User: The target is a bacterial LppA-like lipoprotein: MRTSPAALLPVLVASALLGGCSAPGGLDPAEARDRFTTVLDDTQNEVGGEWENVDDPTARNCTIPLFVDGTRYPALRLADAPRDASEAAAAVTEYWQGLDYRVDSTAVGDVTELQGSGRGEVLVFRVSDDGMTLQGESECRPD

The starting binder is a nanobody, numbered sequentially: QVQLQESGGGLVQPGGSLRLSCAASGTIFFEEAIGWYRQAPGKERELVASITSDGNQKYAESVEGRFTISRDNVKNTLYLQMNSLKPEDTAMYYCRDVVQLSWGQGTQVTVSS

This is the structural model for those sequences.
Amino acid sequence: MRTSPAALLPVLVASALLGGCSAPGGLDPAEARDRFTTVLDDTQNEVGGEWENVDDPTARNCTIPLFVDGTRYPALRLADAPRDASEAAAAVTEYWQGLDYRVDSTAVGDVTELQGSGRGEVLVFRVSDDGMTLQGESECRPD
Amino acid sequence: QVQLQESGGGLVQPGGSLRLSCAASGTIFFEEAIGWYRQAPGKERELVASITSDGNQKYAESVEGRFTISRDNVKNTLYLQMNSLKPEDTAMYYCRDVVQLSWGQGTQVTVSS
């Protein structure tokens, strides 16, 4: 007489199923937002300083190729100037490149602007002797 | 890029008033946080007042109650109403786009008898 361990297995299977709910073909908009905001949070930690996160909580409509409607989320983070603007820009560049983003750097007046491309996200870091900003949008994902 | 142009500065006696304007043109972000900064001779630039797109205002303690910031999103114009001016308010006043870290060229305010 064996009480089946299979009676305990349905509980474990339910736990595994709860961990696996994602949209077909990739992340849902909320998961894409979480990945995106984690990158921003970690970028802020790489440069240090005191950051104010002022993200607009309102989702944005977007279009995926072949006219598929989607959703993405913006973010905006602000900080006072770093001790050294060049060191901050280098740290962000190295960090984003380590995550396989393509990083383009431009100078706009005395502001260094870094644009990170990859994963369908938009990442923009700006730094000068007057401050830092971190701005972007999560990947557009189907609803 | 946002291009910023300040106007309305000048020479005024203590206790007088001025209204500064900042016209924004080019790529306009009505969701941007915009503010007024000033720099007196030999001092660092300091925040005077800022306003968000939803109308939240912040002021330096030295100007609170005397200065009023406002924005006109239809005209893409930022204003600073400056009342009860003191000699200590003498500075170059700058409009700034906080997100793009961009500055106007400034307008001089001189408070002197």
């Amino acid at each position: 007489m064996r009480t089946s361990p299979a009676a305990l297995l349905p509980v474990l299977v339910a736990s595994a199923l709860l961990g696996g709910c994602s949209a077909p073909g990739g992340l849902d908009p909320a998961e894409a937002r979480d990945r995106f905001t984690t990158v921003l949070d970690d970028t802020q930690n790489e440069v240090g300083g005191e950051w104010e996160n002022v993200d607009d909580p309102t989702a944005r409509n977007c279009t995926i190729p072949l006219f598929v409607d989607g959703t993405r989320y913006p973010a905006l983070r602000l900080a006072d100037a770093p001790r050294d603007a060049s060191e901050a820009a280098a740290a962000v560049t190295e960090y984003w490149q380590g995550l396989d983003y393509r990083v383009d750097s431009t100078a706009v007046g005395d502001v260094t602007e870094l644009q990170g491309s990859g994963r369908g996200e938009v990442l923009v870091f700006r730094v000068s002797d007057d401050g830092m900003t971190l701005q972007g949008e999560s990947e557009c994902r189907p609803d | 890029q946002v291009q910023l142009q300040e106007s309305g500065g000048g020479l005024v006696q203590p206790g007088g008033s001025l209204r500064l304007s900042c016209a924004a043109s080019g790529t306009i972000f009505f969701e941007e946080a915009i503010g007024w900064y000033r720099q007196a001779p030999g001092k660092e630039r300091e925040l005077v007042a800022s306003i968000t797109s939803d109308g939240n205002q912040k002021y330096a303690e030295s100007v609170e109650g005397r200065f009023t910031i406002s924005r006109d999103n239809v005209k893409n114009t930022l204003y600073l109403q400056m009342n009860s001016l003191k000699p200590e308010d003498t500075a170059m006043y700058y409009c700034r786009d906080v997100v793009q870290l961009s500055w106007g060229q400034g307008t001089q305010v001189t408070v002197s008898s």

Model: Every structure and binding outcome here is computed, and none is measured.

User: Weaker or stronger: the binder with valine 99 to methionine and leucine 101 to tyrosine, both in CDR3?

Model: Much weaker, by prediction. Originally, Val99 rests against target Leu76 and Gln135, while Leu101 nestles among target Val111, Arg126, Val127, Gly131 and Thr133. The variant cannot be placed reliably. Larger side chains may crowd these strands, but neither change is isolated. The starting design remains the incumbent.

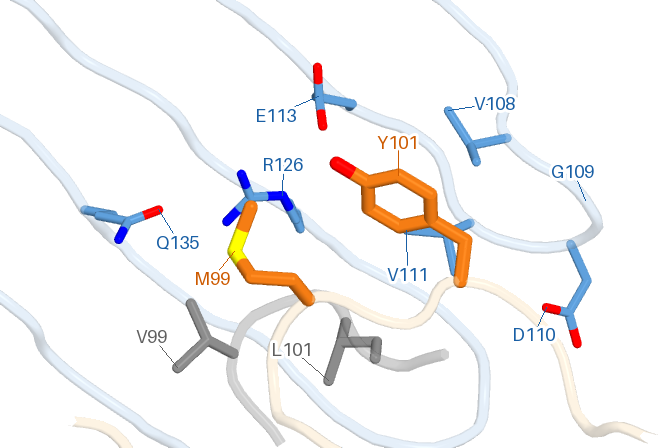
Valine 99 to methionine and leucine 101 to tyrosine, overlaid near target Val111, Arg126 and Gln135, with old side chains gray, new ones orange and target residues blue. Here and below, any dashes link polar atoms that lie close in one sampled model; a bond that most other predictions lack is treated as absent in the text.

User: Does valine 99 to glutamine alone give the target a stronger partner?

Model: No, a far weaker predicted partner, with no dependable pose. Val99's backbone hydrogen-bonds to target Arg126 and Thr133. Valine favors an extended backbone, which flexible, polar glutamine may hold less well.

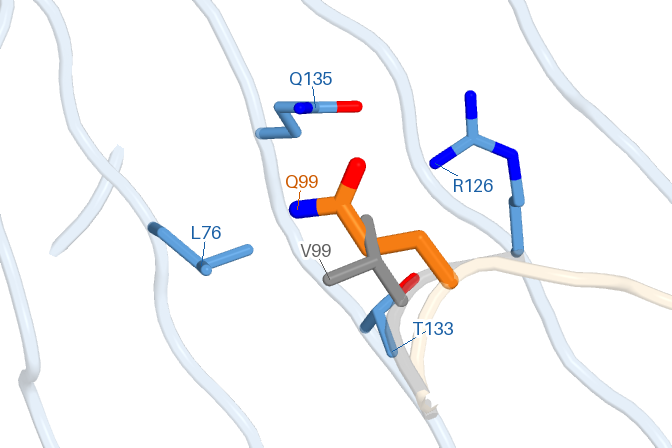
Valine 99 to glutamine, overlaid near target Leu76, Arg126 and Thr133.

User: Would valine 99 to glutamate be worth keeping?

Model: No, predicted binding declines sharply and the placement becomes uncertain. Putting a charge where valine meets the target's hydrophobic Leu76 is probably costly.

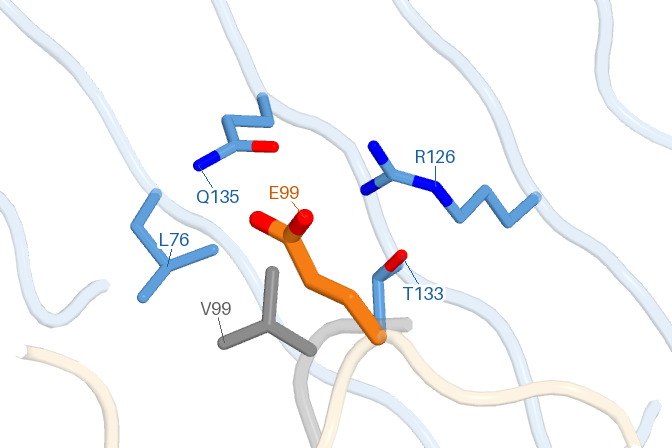
Valine 99 to glutamate, overlaid near target Leu76 and Gln135.

User: Does alanine 33 to lysine, in CDR1, tighten or loosen the modelled complex?

Model: It tightens the modelled complex, giving a new incumbent. Ala33 has no consistent contact, whereas lysine grazes target Glu52 and Leu78. Binder Glu32 also gains contact with target Leu76, while binder Lys58 loses its salt bridge to Glu52. Charge attraction to Glu52 may help, though such light contact leaves the cause uncertain.

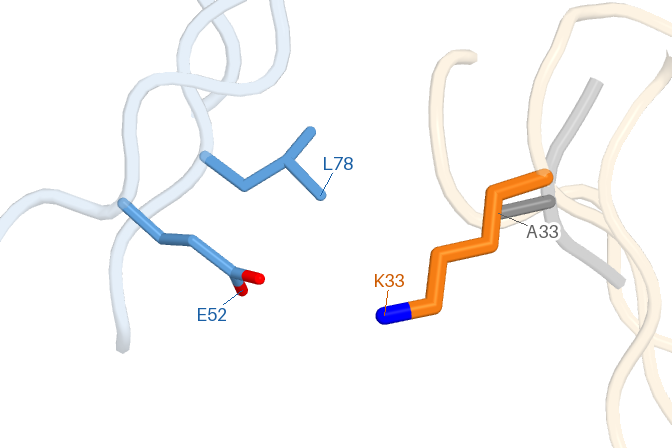
Alanine 33 to lysine, near target Glu52 and Leu78.

User: With Lys33 in place, does valine 99 to glutamate impair binding?

Model: Yes, predicted binding is severely impaired. Valine's contact with target Leu76 and its backbone bonds give way to an unresolved pose. The added lysine does not rescue this change.

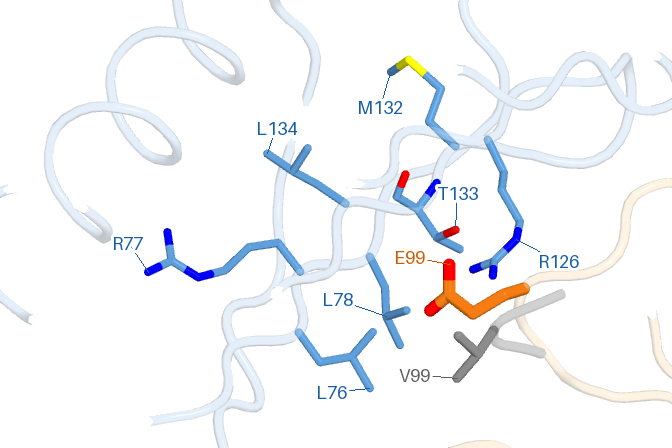
Valine 99 to glutamate, overlaid near target Leu76, Leu78 and Thr133.

User: Tighter or looser after lysine 33 to glutamate and leucine 101 to isoleucine?

Model: Far looser in the model, with no trustworthy placement. Glutamate may repel target Glu52, and isoleucine's earlier branch may fit poorly in leucine's niche by target Val111. This step cannot separate the two.

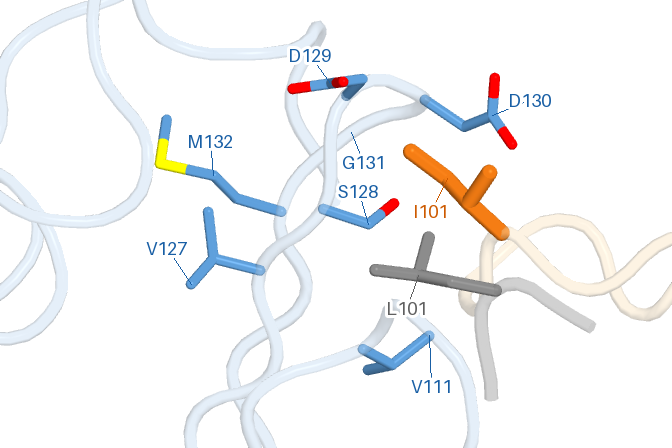
Leucine 101 to isoleucine, overlaid near target Val111, Val127 and Gly131.

User: Weaker or stronger with glutamate 31 to proline in CDR1 and arginine 96 to threonine in CDR3?

Model: Much weaker, as computed. In the incumbent, Glu31 has no lasting contact and Arg96 only brushes target Asp130, so the contacts do not explain why the variant lacks a reliable pose. Either change could disturb loop shape.

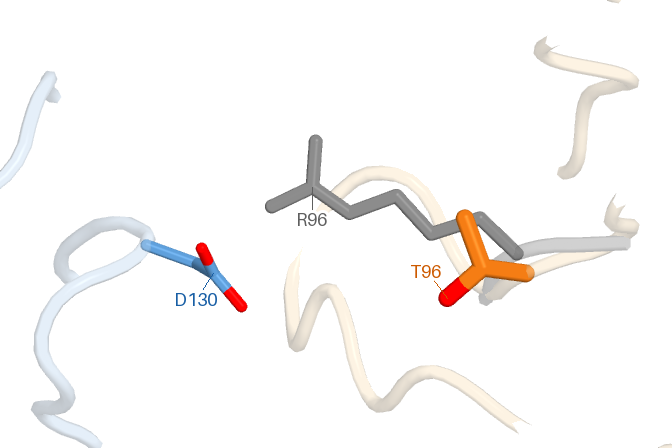
Arginine 96 to threonine, overlaid near target Asp130.

User: Do valine 98 to phenylalanine and leucine 101 to glutamine, both in CDR3, make a stronger partner?

Model: No, the prediction is a weaker one, uncertainly placed. Val98 lies against target Leu78, and Leu101 fills a largely nonpolar niche. Polar glutamine may suit that niche poorly, although phenylalanine could contribute too.

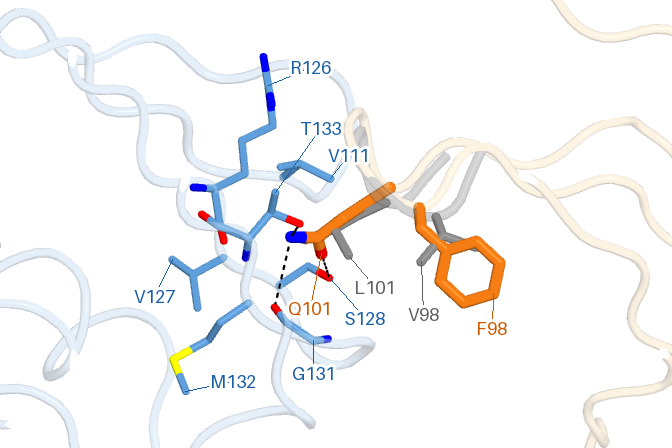
Valine 98 to phenylalanine and leucine 101 to glutamine, near target Val111, Arg126 and Thr133.

User: Would valine 98 to leucine be worth adopting?

Model: Not especially; predicted binding barely changes. Leucine only skims target Leu78 and Thr133, while binder Lys33 settles against Leu78 and forms a salt bridge with target Glu52. These shifts may cancel, and the incumbent keeps valine.

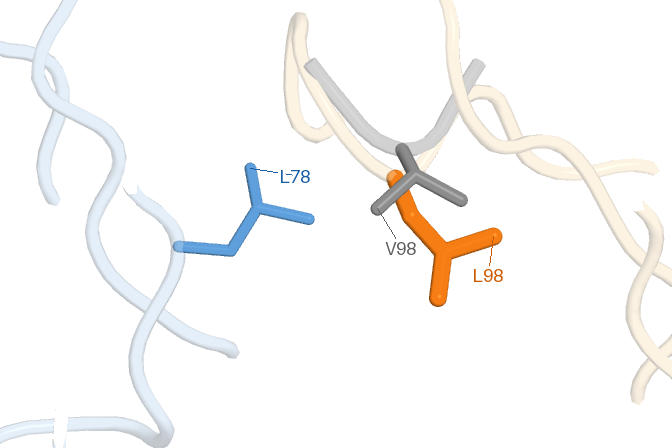
Valine 98 to leucine, near target Leu78.

User: Do valine 99 to leucine and leucine 101 to serine tighten or loosen the complex?

Model: They greatly loosen the modelled complex, leaving no clear pose. Serine is probably too small and polar to replace leucine against target Val111 and Val127, and leucine at 99 may fit differently against target Leu76. Either could be responsible.

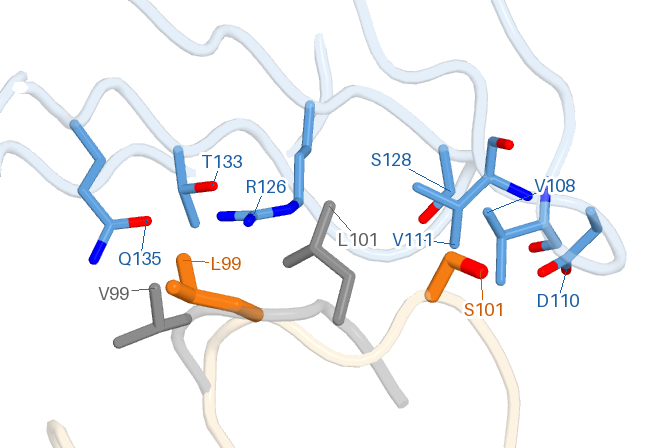
Valine 99 to leucine and leucine 101 to serine, overlaid near target Val111, Arg126 and Gln135.

User: Does arginine 96 to phenylalanine impair binding?

Model: No, it improves predicted binding and joins the incumbent. Arginine makes only glancing contact with Asp130 in a target loop, whereas the ring lies against it. Close packing seems to be worth more here than a loosely placed opposite charge.

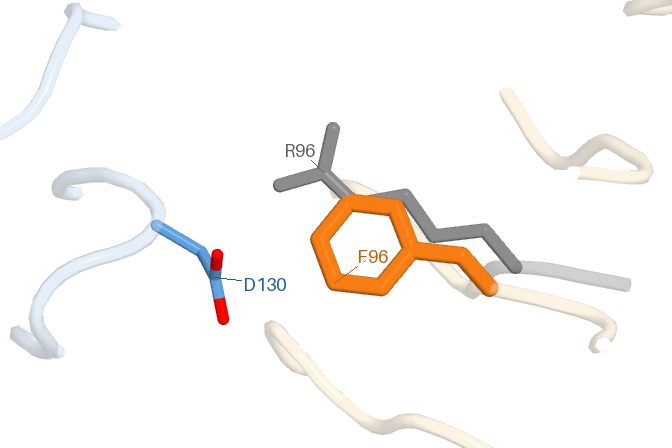
Arginine 96 to phenylalanine, near target Asp130.

User: Tighter or looser after valine 98 to tyrosine?

Model: Tighter, by prediction, so the incumbent takes it. Position 98 trades contact with target Leu78 for a backbone hydrogen bond to target Thr133. Binder Lys33 now leans on Leu78, and binder Leu101 loses contact with Thr133. Tyrosine may act by reseating the loop along the target's strand.

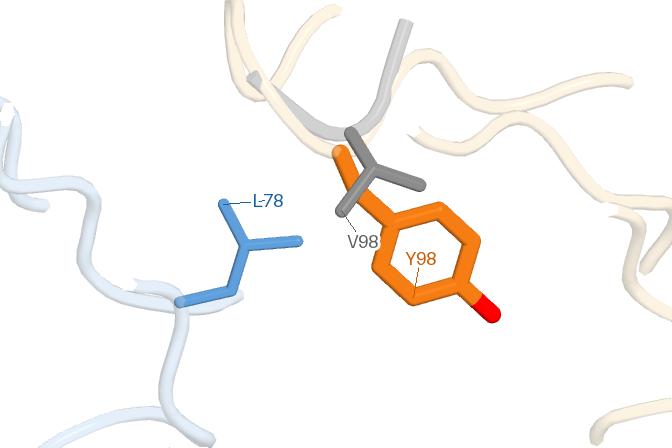
Valine 98 to tyrosine, near target Leu78.

User: Weaker or stronger with serine 53 to glycine in CDR2 and glutamine 100 to tyrosine in CDR3?

Model: Stronger in the model, and both carry forward. Gln100 hardly reaches target Val111 and Arg126, whereas tyrosine presses against Arg126, as aromatic rings often do with arginine. Position 53 makes no stable contact either way, but glycine could help indirectly, so neither change gets sole credit.

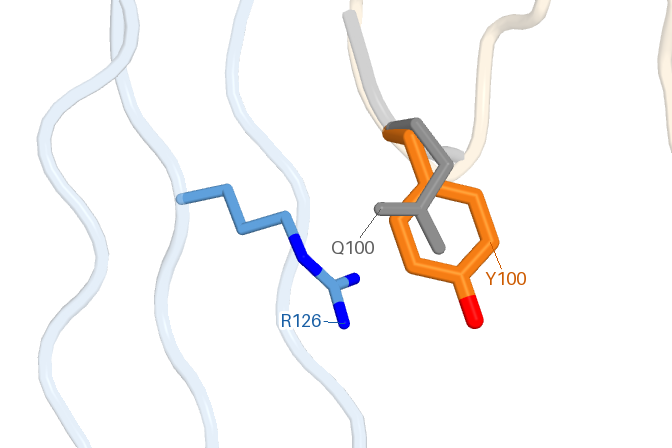
Glutamine 100 to tyrosine, near target Arg126.

User: Does tyrosine 100 to leucine give a stronger partner than the incumbent?

Model: No, a roughly equivalent one is predicted, so tyrosine stays. Leucine touches target Val111 and Arg126 only lightly, which suggests that the ring's firmer contact with Arg126 is dispensable.

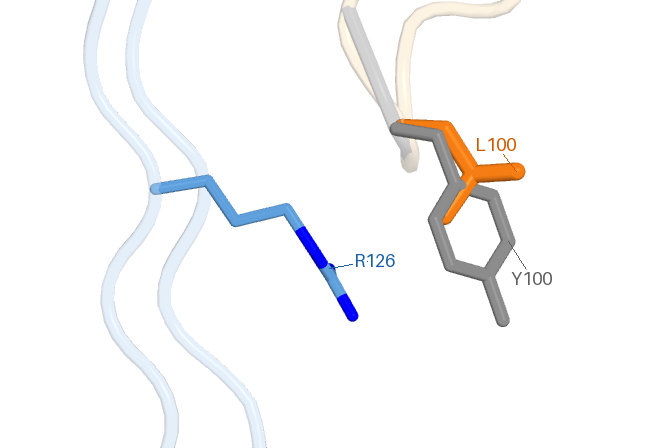
Tyrosine 100 to leucine, near target Arg126.

User: Would tyrosine 98 to serine with leucine 101 to serine be worth keeping?

Model: No, computed binding falls steeply and no convincing pose emerges. Serine could in principle keep Tyr98's backbone bond to target Thr133, but hardly Leu101's reach across target Val111, Val127 and Met132. Lost bulk at either position may matter.

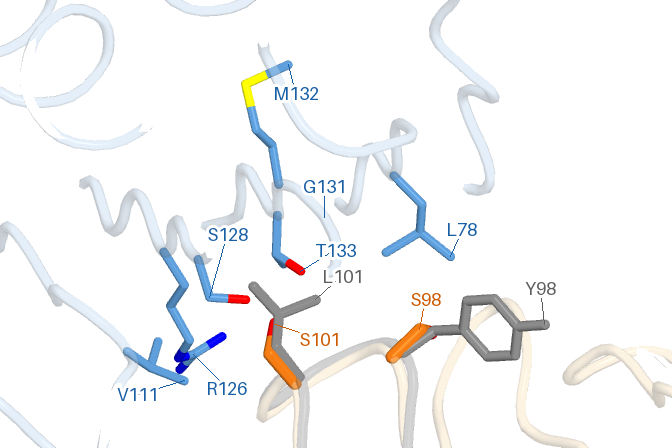
Tyrosine 98 to serine and leucine 101 to serine, overlaid near target Leu78, Val111 and Thr133.

User: Does leucine 101 to valine alone impair binding?

Model: Yes, predicted binding is badly impaired, and the incumbent stands. Leucine contacts target Val111, Arg126, Val127, Gly131 and Met132, while the valine variant cannot be placed with confidence. Both are hydrophobic, so leucine's length and shape appear to matter.

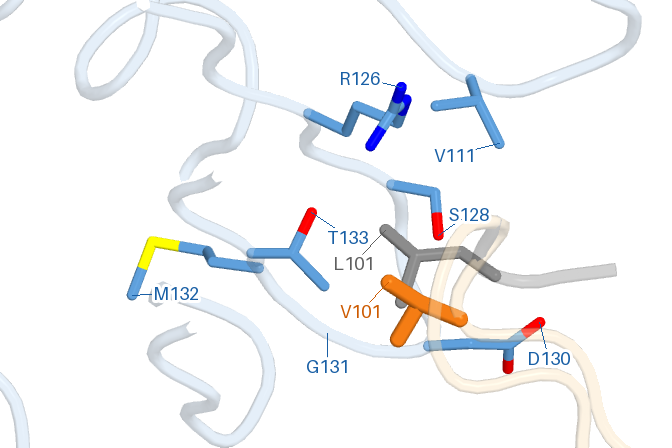
Leucine 101 to valine, overlaid near target Val111, Arg126 and Met132.

User: Which design is best overall, and what does this target want?

Model: The incumbent, predicted to bind far better than the start, is: QVQLQESGGGLVQPGGSLRLSCAASGTIFFEEKIGWYRQAPGKERELVASITGDGNQKYAESVEGRFTISRDNVKNTLYLQMNSLKPEDTAMYYCFDYVYLSWGQGTQVTVSS

It carries alanine 33 to lysine, serine 53 to glycine, arginine 96 to phenylalanine, valine 98 to tyrosine and glutamine 100 to tyrosine, and its interface is confidently modelled.

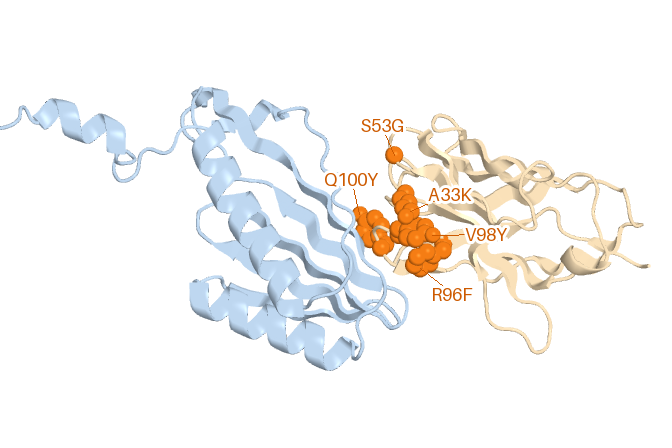
The whole final complex, with the target pale blue, the binder pale orange and side chains that differ from the start as orange spheres.

The predictions favor a CDR3 anchored on the target's strands by compact, hydrophobic Val99 against target Leu76 and by Leu101 beside target Val111 and Val127. Backbone hydrogen bonds link binder positions 98 and 99 to target Thr133, and 99 to target Arg126.

Around that core, they favor phenylalanine at 96 against target Asp130, tyrosine at 98, and lysine at 33, which in the final model pairs with target Glu52 and rests on target Leu78. Position 100 accepts tyrosine or leucine. Binder Gln1, Glu32 and Trp103 contact target Val108, Leu76 and Asp130 respectively, but their importance is untested.

The predictions disfavor glutamine or glutamate at 99 and shortening Leu101 to valine. Every other replacement at those two positions also fares worse, though only in paired changes, so the safest course is to preserve Val99 and Leu101 and refine the contacts around them.